Interviewer: The target is the ubiquitin-like-conjugating enzyme ATG10: MEGAGEVERVTFLTDIMEIERLSKRLKEGWEVRSHTVGTDAVPYLIKRNVMRQLPISLEAADGDSHGSGSDGSILCNVTDSRHDACQLEELDVPVTGAPSVEGHRIESCQFEYHIIHSASYNVPVLYFTACKSDGKLLTLEEVWRQVPGSYQERLRHQRWTFITQQEHPLLGRPFFQLHPCRTADLMKSVAPISKGNYVVTWLSSVGPVVGLELPLAFANLCQAR

The starting minibinder is: MTPDQRAAKTIIKAMREGDIHFNFGIANFMTEIATPDQLDEFMEIISGYDYPLDELIQFFEDFGQNPERVKRAVDILRSKL

The two are predicted to dock like this:
């Protein structure tokens, strides 16, 4: 028995390969990548160049820890070219003309999502990074502010156990993470109802919190196997 | 206990204890990926718990994904008021 709400690595691999195959047909940008650690090739699922229009504080717009004391801003370009994980593509994206309100401006931020199986939790883990238009990384506070308001209100006492900043297990540099400690509990509830692709079921359940939306066509992977 | 009964119990427990965490994901799944028939069956089950229906309505309005599915779910709850 795969543990209650858990998924074995071999099933995880099958699931992400299904996602890549469907994603190619839909042009959704999900890819299976492999990263070598010692002699082991570790497969994972990645989606790059996800553009989101987010309100960013103007007081943070001067490009450094302008009195908040945050030192977590790292220019994406400094670390990008060697790792593939954070390379910004230059897209011809219209600047949203939305008016600035109350010390915020709408910026086009580039997100990149990685899905990696955790052997210790025996579940997938969502890692992500996000860059502002000037190439600086979002801070943890900025990431929290992009979480929809209903989640923020209901999770305000759990923020630091919900989204954390962690070393990426393959790349060895800081990424944001949806903490995996409660994932198996969730999946105990939803995986038996889904009866299909565990990874799609899980992403549809938790991805929206961090702006990751799956097209409805992916529901086909969660129907009667 | 059926999977739907277990999921409904999980939501109710989480709401009573004020510890939602990833359990919002049950609403995300049920209102996006689950079929309309699965959603209807689930909403009938969860509406049978001794818990304020207006709080359940708010929960699905807060965390539901597909607007048509959220409306479908909320309409079932409202029919029980």
């Amino acid at each position: 028995m795969e543990g209650a709400g858990e998924v074995e690595r071999v099933t995880f691999l099958t699931d992400i390969m299904e996602i890549e195959r469907l994603s190619k047909r839909l042009k959704e940008g999900w890819e299976v990548r492999s990263h070598t650690v010692g002699t082991d090739a570790v497969p994972y699922l990645i989606k790059r160049n996800v553009m989101r229009q987010l309100p960013i504080s103007l007081e943070a717009a001067d490009g450094d820890s302008h009195g908040s004391g945050s030192d977590g801003s790292i220019l994406c370009n400094v670390t990008d070219s060697r790792h593939d994980a954070c390379q910004l593509e230059e897209l011809d994206v219209p600047v949203t003309g939305a008016p600035s309100v109350e010390g915020h401006r709408i910026e086009s931020c580039q997100f990149e999502y990685h899905i990696i199986h955790s052997a210790s939790y025996n579940v997938p883990v969502l890692y992500f990074t996000a860059c502002k238009s000037d190439g600086k990384l979002l801070t943890l506070e900025e990431v929290w502010r992009q979480v929809p308001g209903s989640y923020q209100e209901r999770l305000r006492h759990q923020r630091w156990t919900f989204i954390t900043q962690q070393e990426h297990p393959l790349l060895g540099r800081p990424f944001f993470q949806l903490h995996p400690c409660r994932t198996a509990d969730l999946m105990k509830s939803v995986a038996p109802i889904s009866k299909g692709n565990y990874v799609v079921t899980w992403l549809s359940s938790v991805g929206p919190v961090v702006g990751l939306e799956l097209p409805l066509a992916f529901a086909n992977l969660c129907q009667a196997r | 206990m059926t999977p739907d009964q277990r999921a409904a119990k999980t939501i109710i427990k989480a709401m009573r204890e004020g510890d939602i965490h990833f359990n919002f994901g049950i609403a995300n799944f049920m209102t996006e990926i689950a079929t309309p028939d699965q959603l209807d069956e689930f909403m009938e089950i969860i509406s049978g718990y001794d818990y304020p229906l207006d709080e359940l309505i708010q929960f699905f309005e807060d965390f539901g994904q597909n607007p048509e599915r959220v409306k479908r779910a909320v309409d079932i709850l409202r029919s029980k008021l």

Designer: All structures and binding changes here are computed predictions, with nothing measured in a lab.

Interviewer: What does F22M+N23S do? Binder F22 rests against target F162, R182, T183, L186 and V206, while N23 grazes R182 and L186.

Designer: The modelled interface improves, and both mutations are carried forward. M22 lies against target D185 and L186, S23 has no lasting contact, and binder I20 gains target L155, Q158 and F162. Flexible methionine may let the helix settle more comfortably, though neither mutation is tested alone.

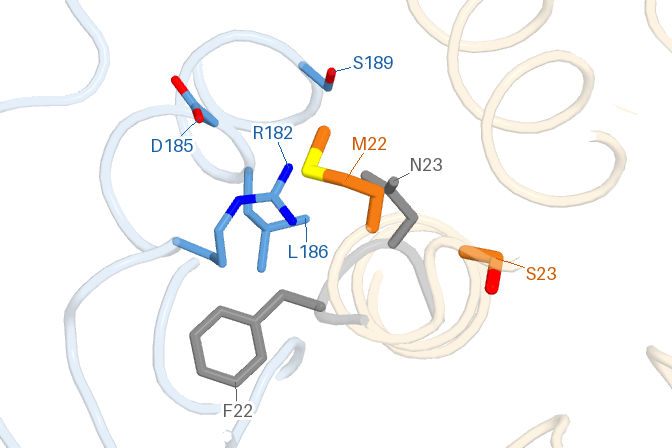
F22M+N23S near target R182, D185 and L186, with the old binder overlaid on the new pose, old side chains gray, new ones orange and target residues blue. These views use one predicted model apiece and draw its polar contacts as dashes; a bond that most other predictions lack is treated as absent in the text.

Interviewer: And H21M+P36E+F63H? Binder H21 hydrogen-bonds to target T161 and touches F162 and R182. Binder F63 meets target S150, Y151 and R154; P36 has no steady partner.

Designer: Predicted binding is about the same, so the best design so far stands. M21 keeps only target F162, H63 hydrogen-bonds to target S150, and E36 stays free. New contacts from binder I20 and F24 may offset the losses.

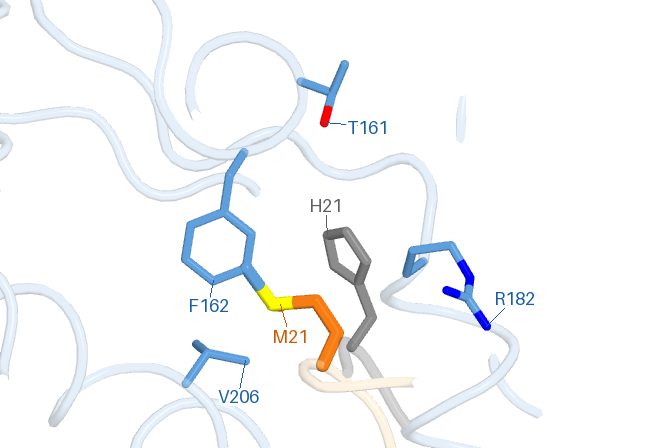
H21M beside target T161, F162 and R182.

Interviewer: What about D19N+F29V+I33K? Binder D19 forms a salt bridge with target R182, F29 sits among target V190, I193, S194 and T201, and I33 meets target S204, A219 and C222.

Designer: This variant is predicted to bind far worse and cannot be placed reliably. Removing a charge, shrinking a hydrophobic side chain and putting lysine into a largely nonpolar patch could each contribute.

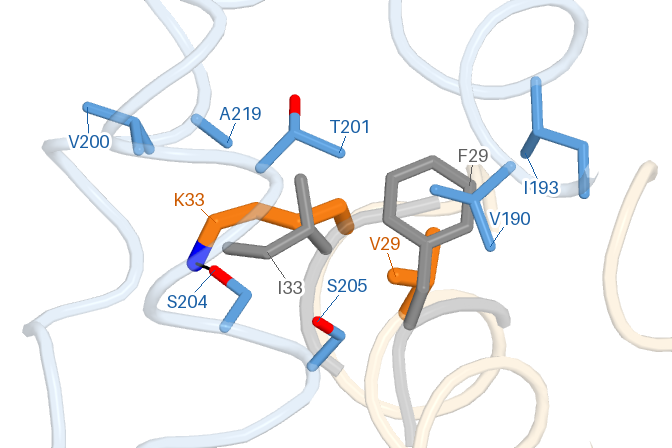
F29V+I33K with target V190, I193, T201 and A219.

Interviewer: In I26F+M30W, binder I26 starts against target S189, and M30 just brushes target I193. What happens?

Designer: The modelled interface deteriorates sharply. F26 reaches target L186, S189 and V190, and W30 leans on I193, but the hydrogen bonds from binder H21 to target T161 and binder N28 to target Y151 disappear. The bulky rings probably disturb how the helix sits.

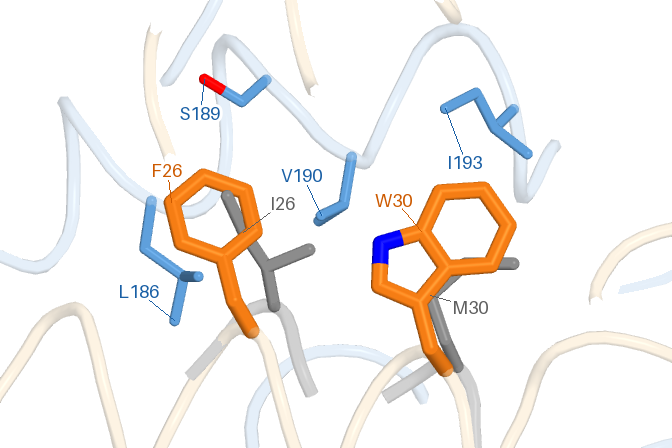
I26F+M30W beside target L186, S189, V190 and I193.

Interviewer: How does F29E+D62S+F63S fare? It replaces the binder rings facing target V190 and Y151, plus D62, which pairs with target R154 and has a backbone hydrogen bond to S150.

Designer: Predicted binding is much worse, with no dependable arrangement of the complex. Burying glutamate among hydrophobic residues is likely costly, though the serines also give up a ring and a charge.

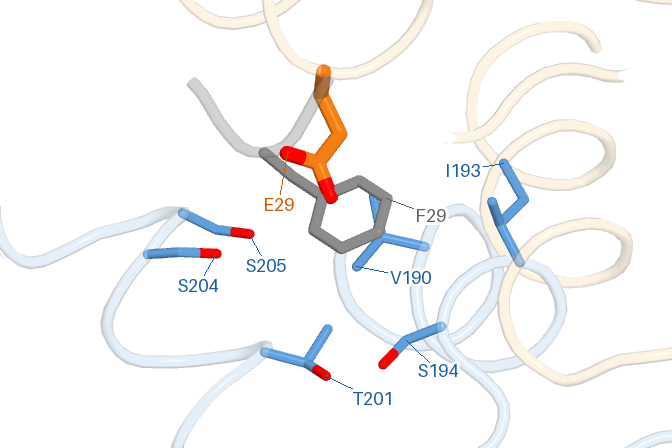
F29E overlaid on the earlier design's pose, near target V190, I193 and T201.

Interviewer: Take I20S+F24N+D62E. Binder I20 touches target L155, Q158 and F162, F24 touches target Y151, R154 and L155, and D62 has that salt bridge to R154.

Designer: It is predicted to bind far worse, and the binder shifts. S20 and N24 hydrogen-bond to target S150, and S20 also to R154, while E62 loses contact. The new polar bonds apparently cannot replace the hydrophobic cover over target L155 and F162.

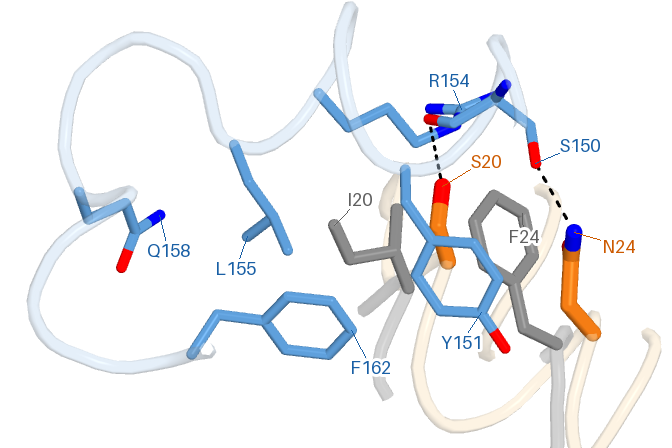
I20S+F24N among target S150, Y151, R154 and L155.

Interviewer: What of T10V+I11F+E32K? Binder T10 grazes target S189, I11 has no regular partner, and E32 brushes target L214 and L216.

Designer: This one is predicted to bind better and becomes the best design so far. K32 hydrogen-bonds to the backbone of target L214, while V10 and F11 add no contacts. Lysine can donate a bond to a backbone carbonyl, which glutamate cannot, but the benefit may come from any of the three mutations.

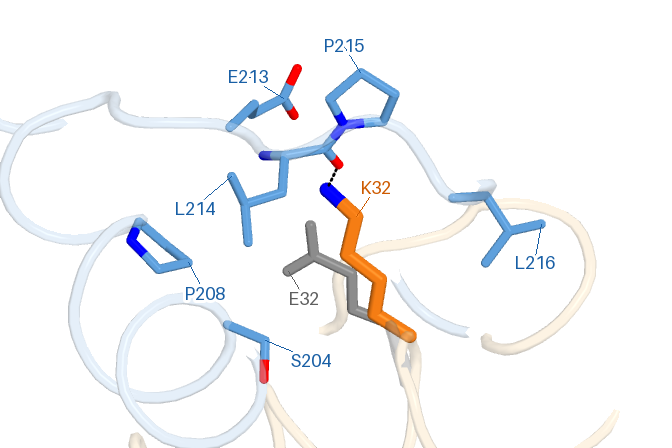
E32K near target E213, L214 and L216.

Interviewer: And H21M+F29Y+D62E? Binder H21 bonds to target T161, F29 occupies the patch around target V190 and I193, and D62 now only skims target S150.

Designer: The modelled interface deteriorates. Y29 keeps the same neighbors and E62 forms a salt bridge with target R154, but M21 loses target T161 and binder I20 loses target Q158. Those losses may matter, although H21M also appears in an earlier neutral variant.

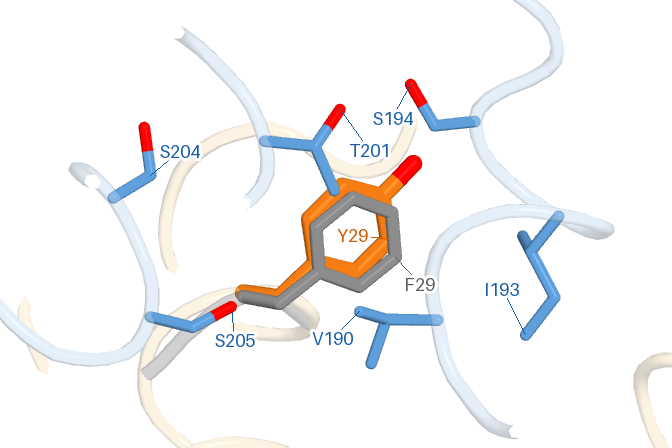
F29Y among target V190, I193, S194 and T201.

Interviewer: How about P3E+I33Y+Q65R? Binder P3 rests on target P192 and Q65 on target P208. Binder I33 meets target S204, A219 and C222, with a backbone hydrogen bond to Q223.

Designer: It is predicted to bind worse. E3 stays on target P192, Y33 spreads to target V200, L216 and F218, and binder R65 and K32 both form salt bridges with target E213. These richer contacts do not explain the decline, though the Q223 bond is gone.

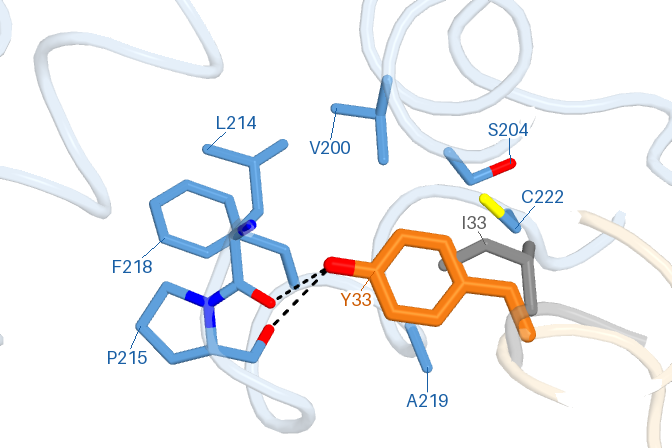
I33Y with target V200, S204, F218, A219 and C222.

Interviewer: D19M+F24Q+F29M changes the binder's salt bridge to target R182 and its rings against target Y151 and V190. What follows?

Designer: A large deterioration of the modelled interface, leaving the binder's position uncertain. Flexible side chains may substitute poorly for flat rings, and methionine cannot pair with arginine's charge.

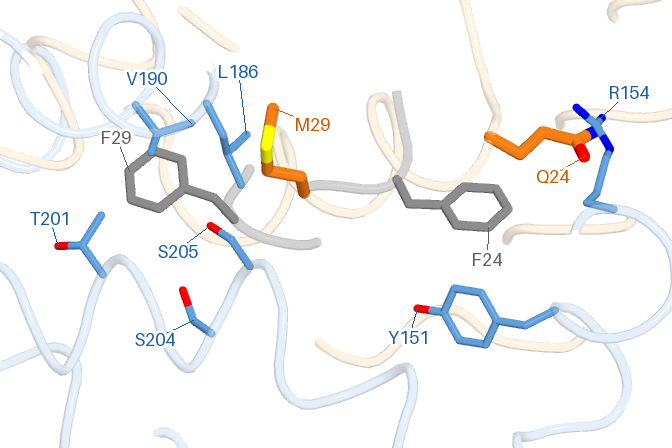
F24Q+F29M overlaid on the earlier design's pose, near target Y151, R154, V190 and T201.

Interviewer: What about F24Y+N28D+Q38H? Binder F24 lies against target Y151, R154 and L155. Binder N28 hydrogen-bonds to target Y151 and the S205 backbone, and binder Q38 to the target's I193 backbone.

Designer: Predicted binding falls steeply, and no trustworthy placement emerges. Aspartate lacks asparagine's hydrogen-bond donor, which could matter beside a backbone carbonyl, but the added hydroxyl or the histidine could also be responsible.

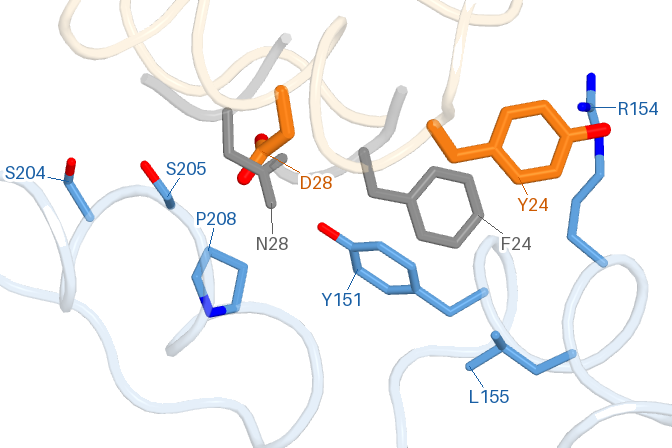
F24Y+N28D overlaid on the earlier design's pose, beside target Y151, R154 and S205.

Interviewer: And M22Y+F29S+I33Y? Binder M22 touches target R182, D185 and L186, while F29 and I33 cover the patches around target V190 and A219.

Designer: The variant is predicted to bind far worse, with a complex too uncertain to read contacts from. Serine would leave much of the phenylalanine's space empty, and the tyrosines may crowd their sites.

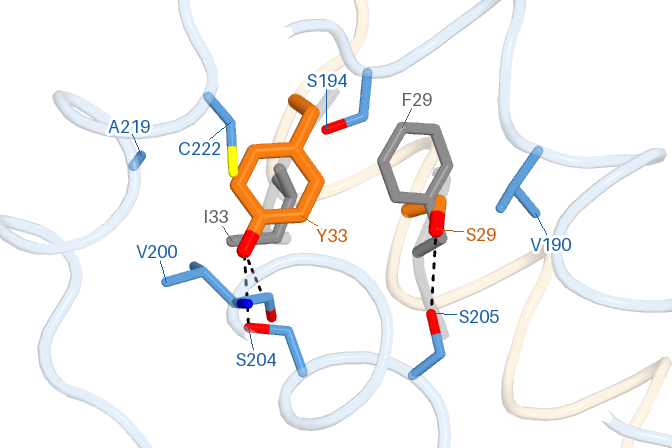
F29S+I33Y near target V190, S204, A219 and C222.

Interviewer: In D4N+F29Y+M30L, binder D4 and M30 only graze target I193, which F29 contacts fully. How does it compare?

Designer: The modelled interface holds roughly level, and the mutations are not kept. Y29 retains target V190, I193, S194 and T201, N4 still brushes I193, and L30 loses touch. Tyrosine seems tolerable here, presumably because it preserves the ring.

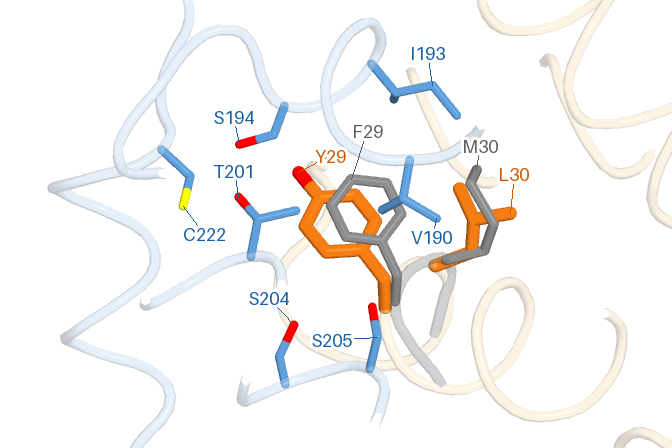
F29Y+M30L beside target V190, I193, S194 and T201.

Interviewer: What does E68D+L81Q do? Neither binder residue, in the fifth helix or at the chain's end, consistently touches the target.

Designer: Predicted binding is essentially unchanged, so the best design so far stays. The replacements make no steady contact either, which probably explains it.

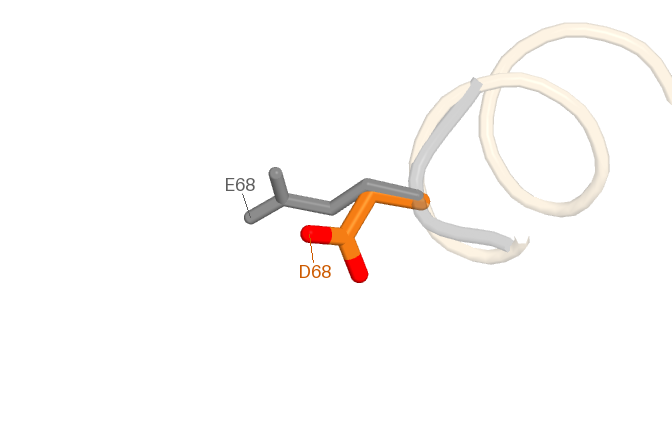
E68D, with no target residue near enough to draw.

Interviewer: And F29L+D62E+F63Y? Binder F29 faces target V190 and I193, D62 skims target S150, and F63 meets target S150, Y151 and R154.

Designer: The modelled interface deteriorates greatly, with no convincing docked position. Leucine is hydrophobic, so position 29 may need a ring's shape as well, although the other mutations cloud that inference.

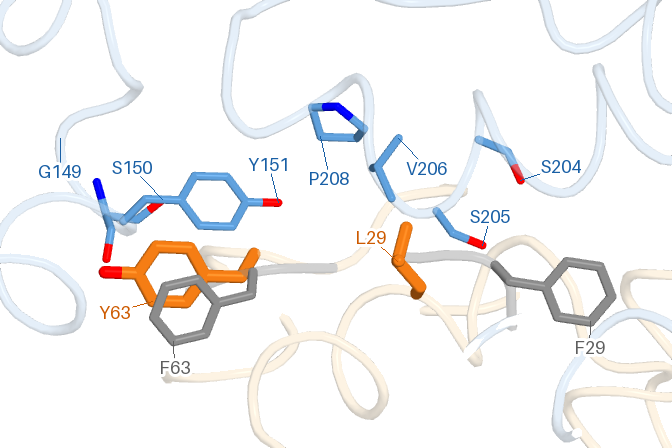
F29L+F63Y overlaid on the earlier design's pose, with target S150, Y151, S204 and S205.

Interviewer: K32E+F63I changes that same binder F63, along with the lysine bonded to the target's L214 backbone. What is the result?

Designer: There is little difference in predicted binding, and neither mutation is adopted. E32 loses the bond and I63 keeps only target Y151, but binder D62 regains its salt bridge with target R154, perhaps compensating. Neither K32 nor F63 looks indispensable.

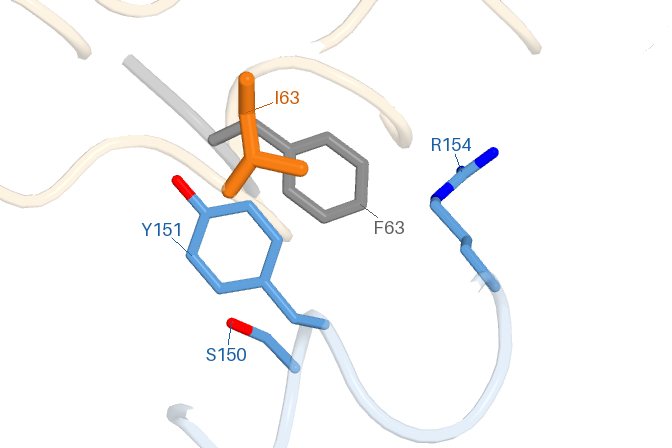
F63I beside target S150, Y151 and R154.

Interviewer: How about V10I+M22Y+R69A? Binder M22 lies against target R182, D185 and L186, while V10 lightly touches target S189, and R69 target L216.

Designer: It is predicted to bind worse. I10 and Y22 keep the same neighbors, A69 loses contact, and binder N66 picks up target L216. The contacts offer no clear cause, though a ring at position 22 may fit less well, consistent with F22M earlier.

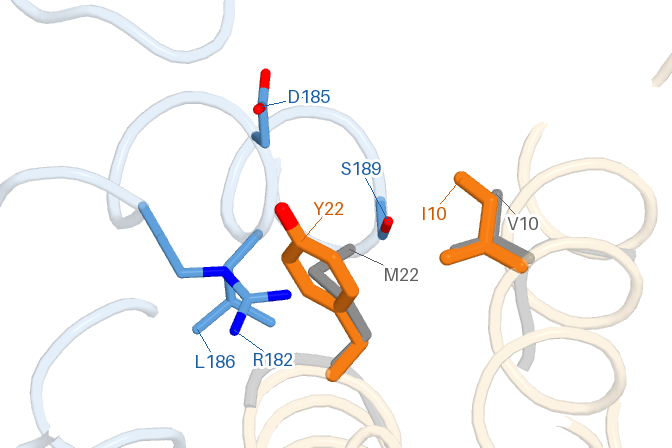
V10I+M22Y near target R182, D185, L186 and S189.

Interviewer: Which design is best overall?

Designer: The one carrying T10V+I11F+F22M+N23S+E32K. It has a confidently modelled interface and is predicted to bind far better than the start: MTPDQRAAKVFIKAMREGDIHMSFGIANFMTKIATPDQLDEFMEIISGYDYPLDELIQFFEDFGQNPERVKRAVDILRSKL

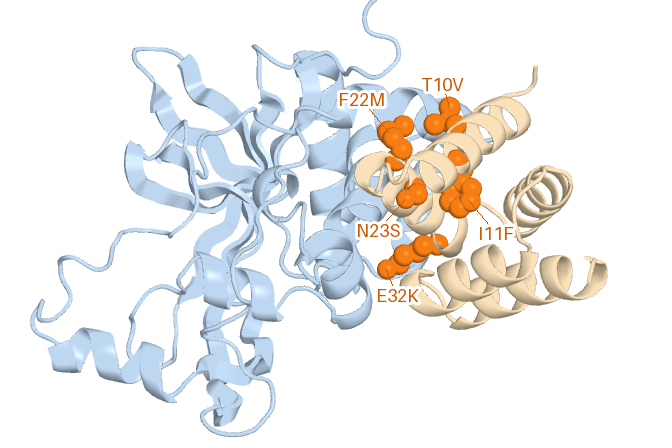
The whole final complex, with the target pale blue, the binder pale orange and side chains that differ from the start as orange spheres.

Interviewer: So what does this target want from a binder?

Designer: The predictions favor an interface carried by the binder's second helix. Hydrophobic I20 and F24 cover the target's Y151, L155 and F162 region, flexible M22 lies on target L186, an aromatic ring at 29 meets target V190 and I193, and compact, nonpolar I33 sits by target A219 and C222. Polar partners surround them: D19 for target R182, H21 for target T161, and the amides N28 and Q38 for the target's backbone. Binder positions 32 and 63 allow some variation.

Because the mutations come in groups, individual roles remain inferences. Still, the predictions argue against nonaromatic residues at 29, polar replacements at 20 and 24, large rings at 26 and 30 together, and tyrosine at 22 or 33, even where extra bulk adds contacts.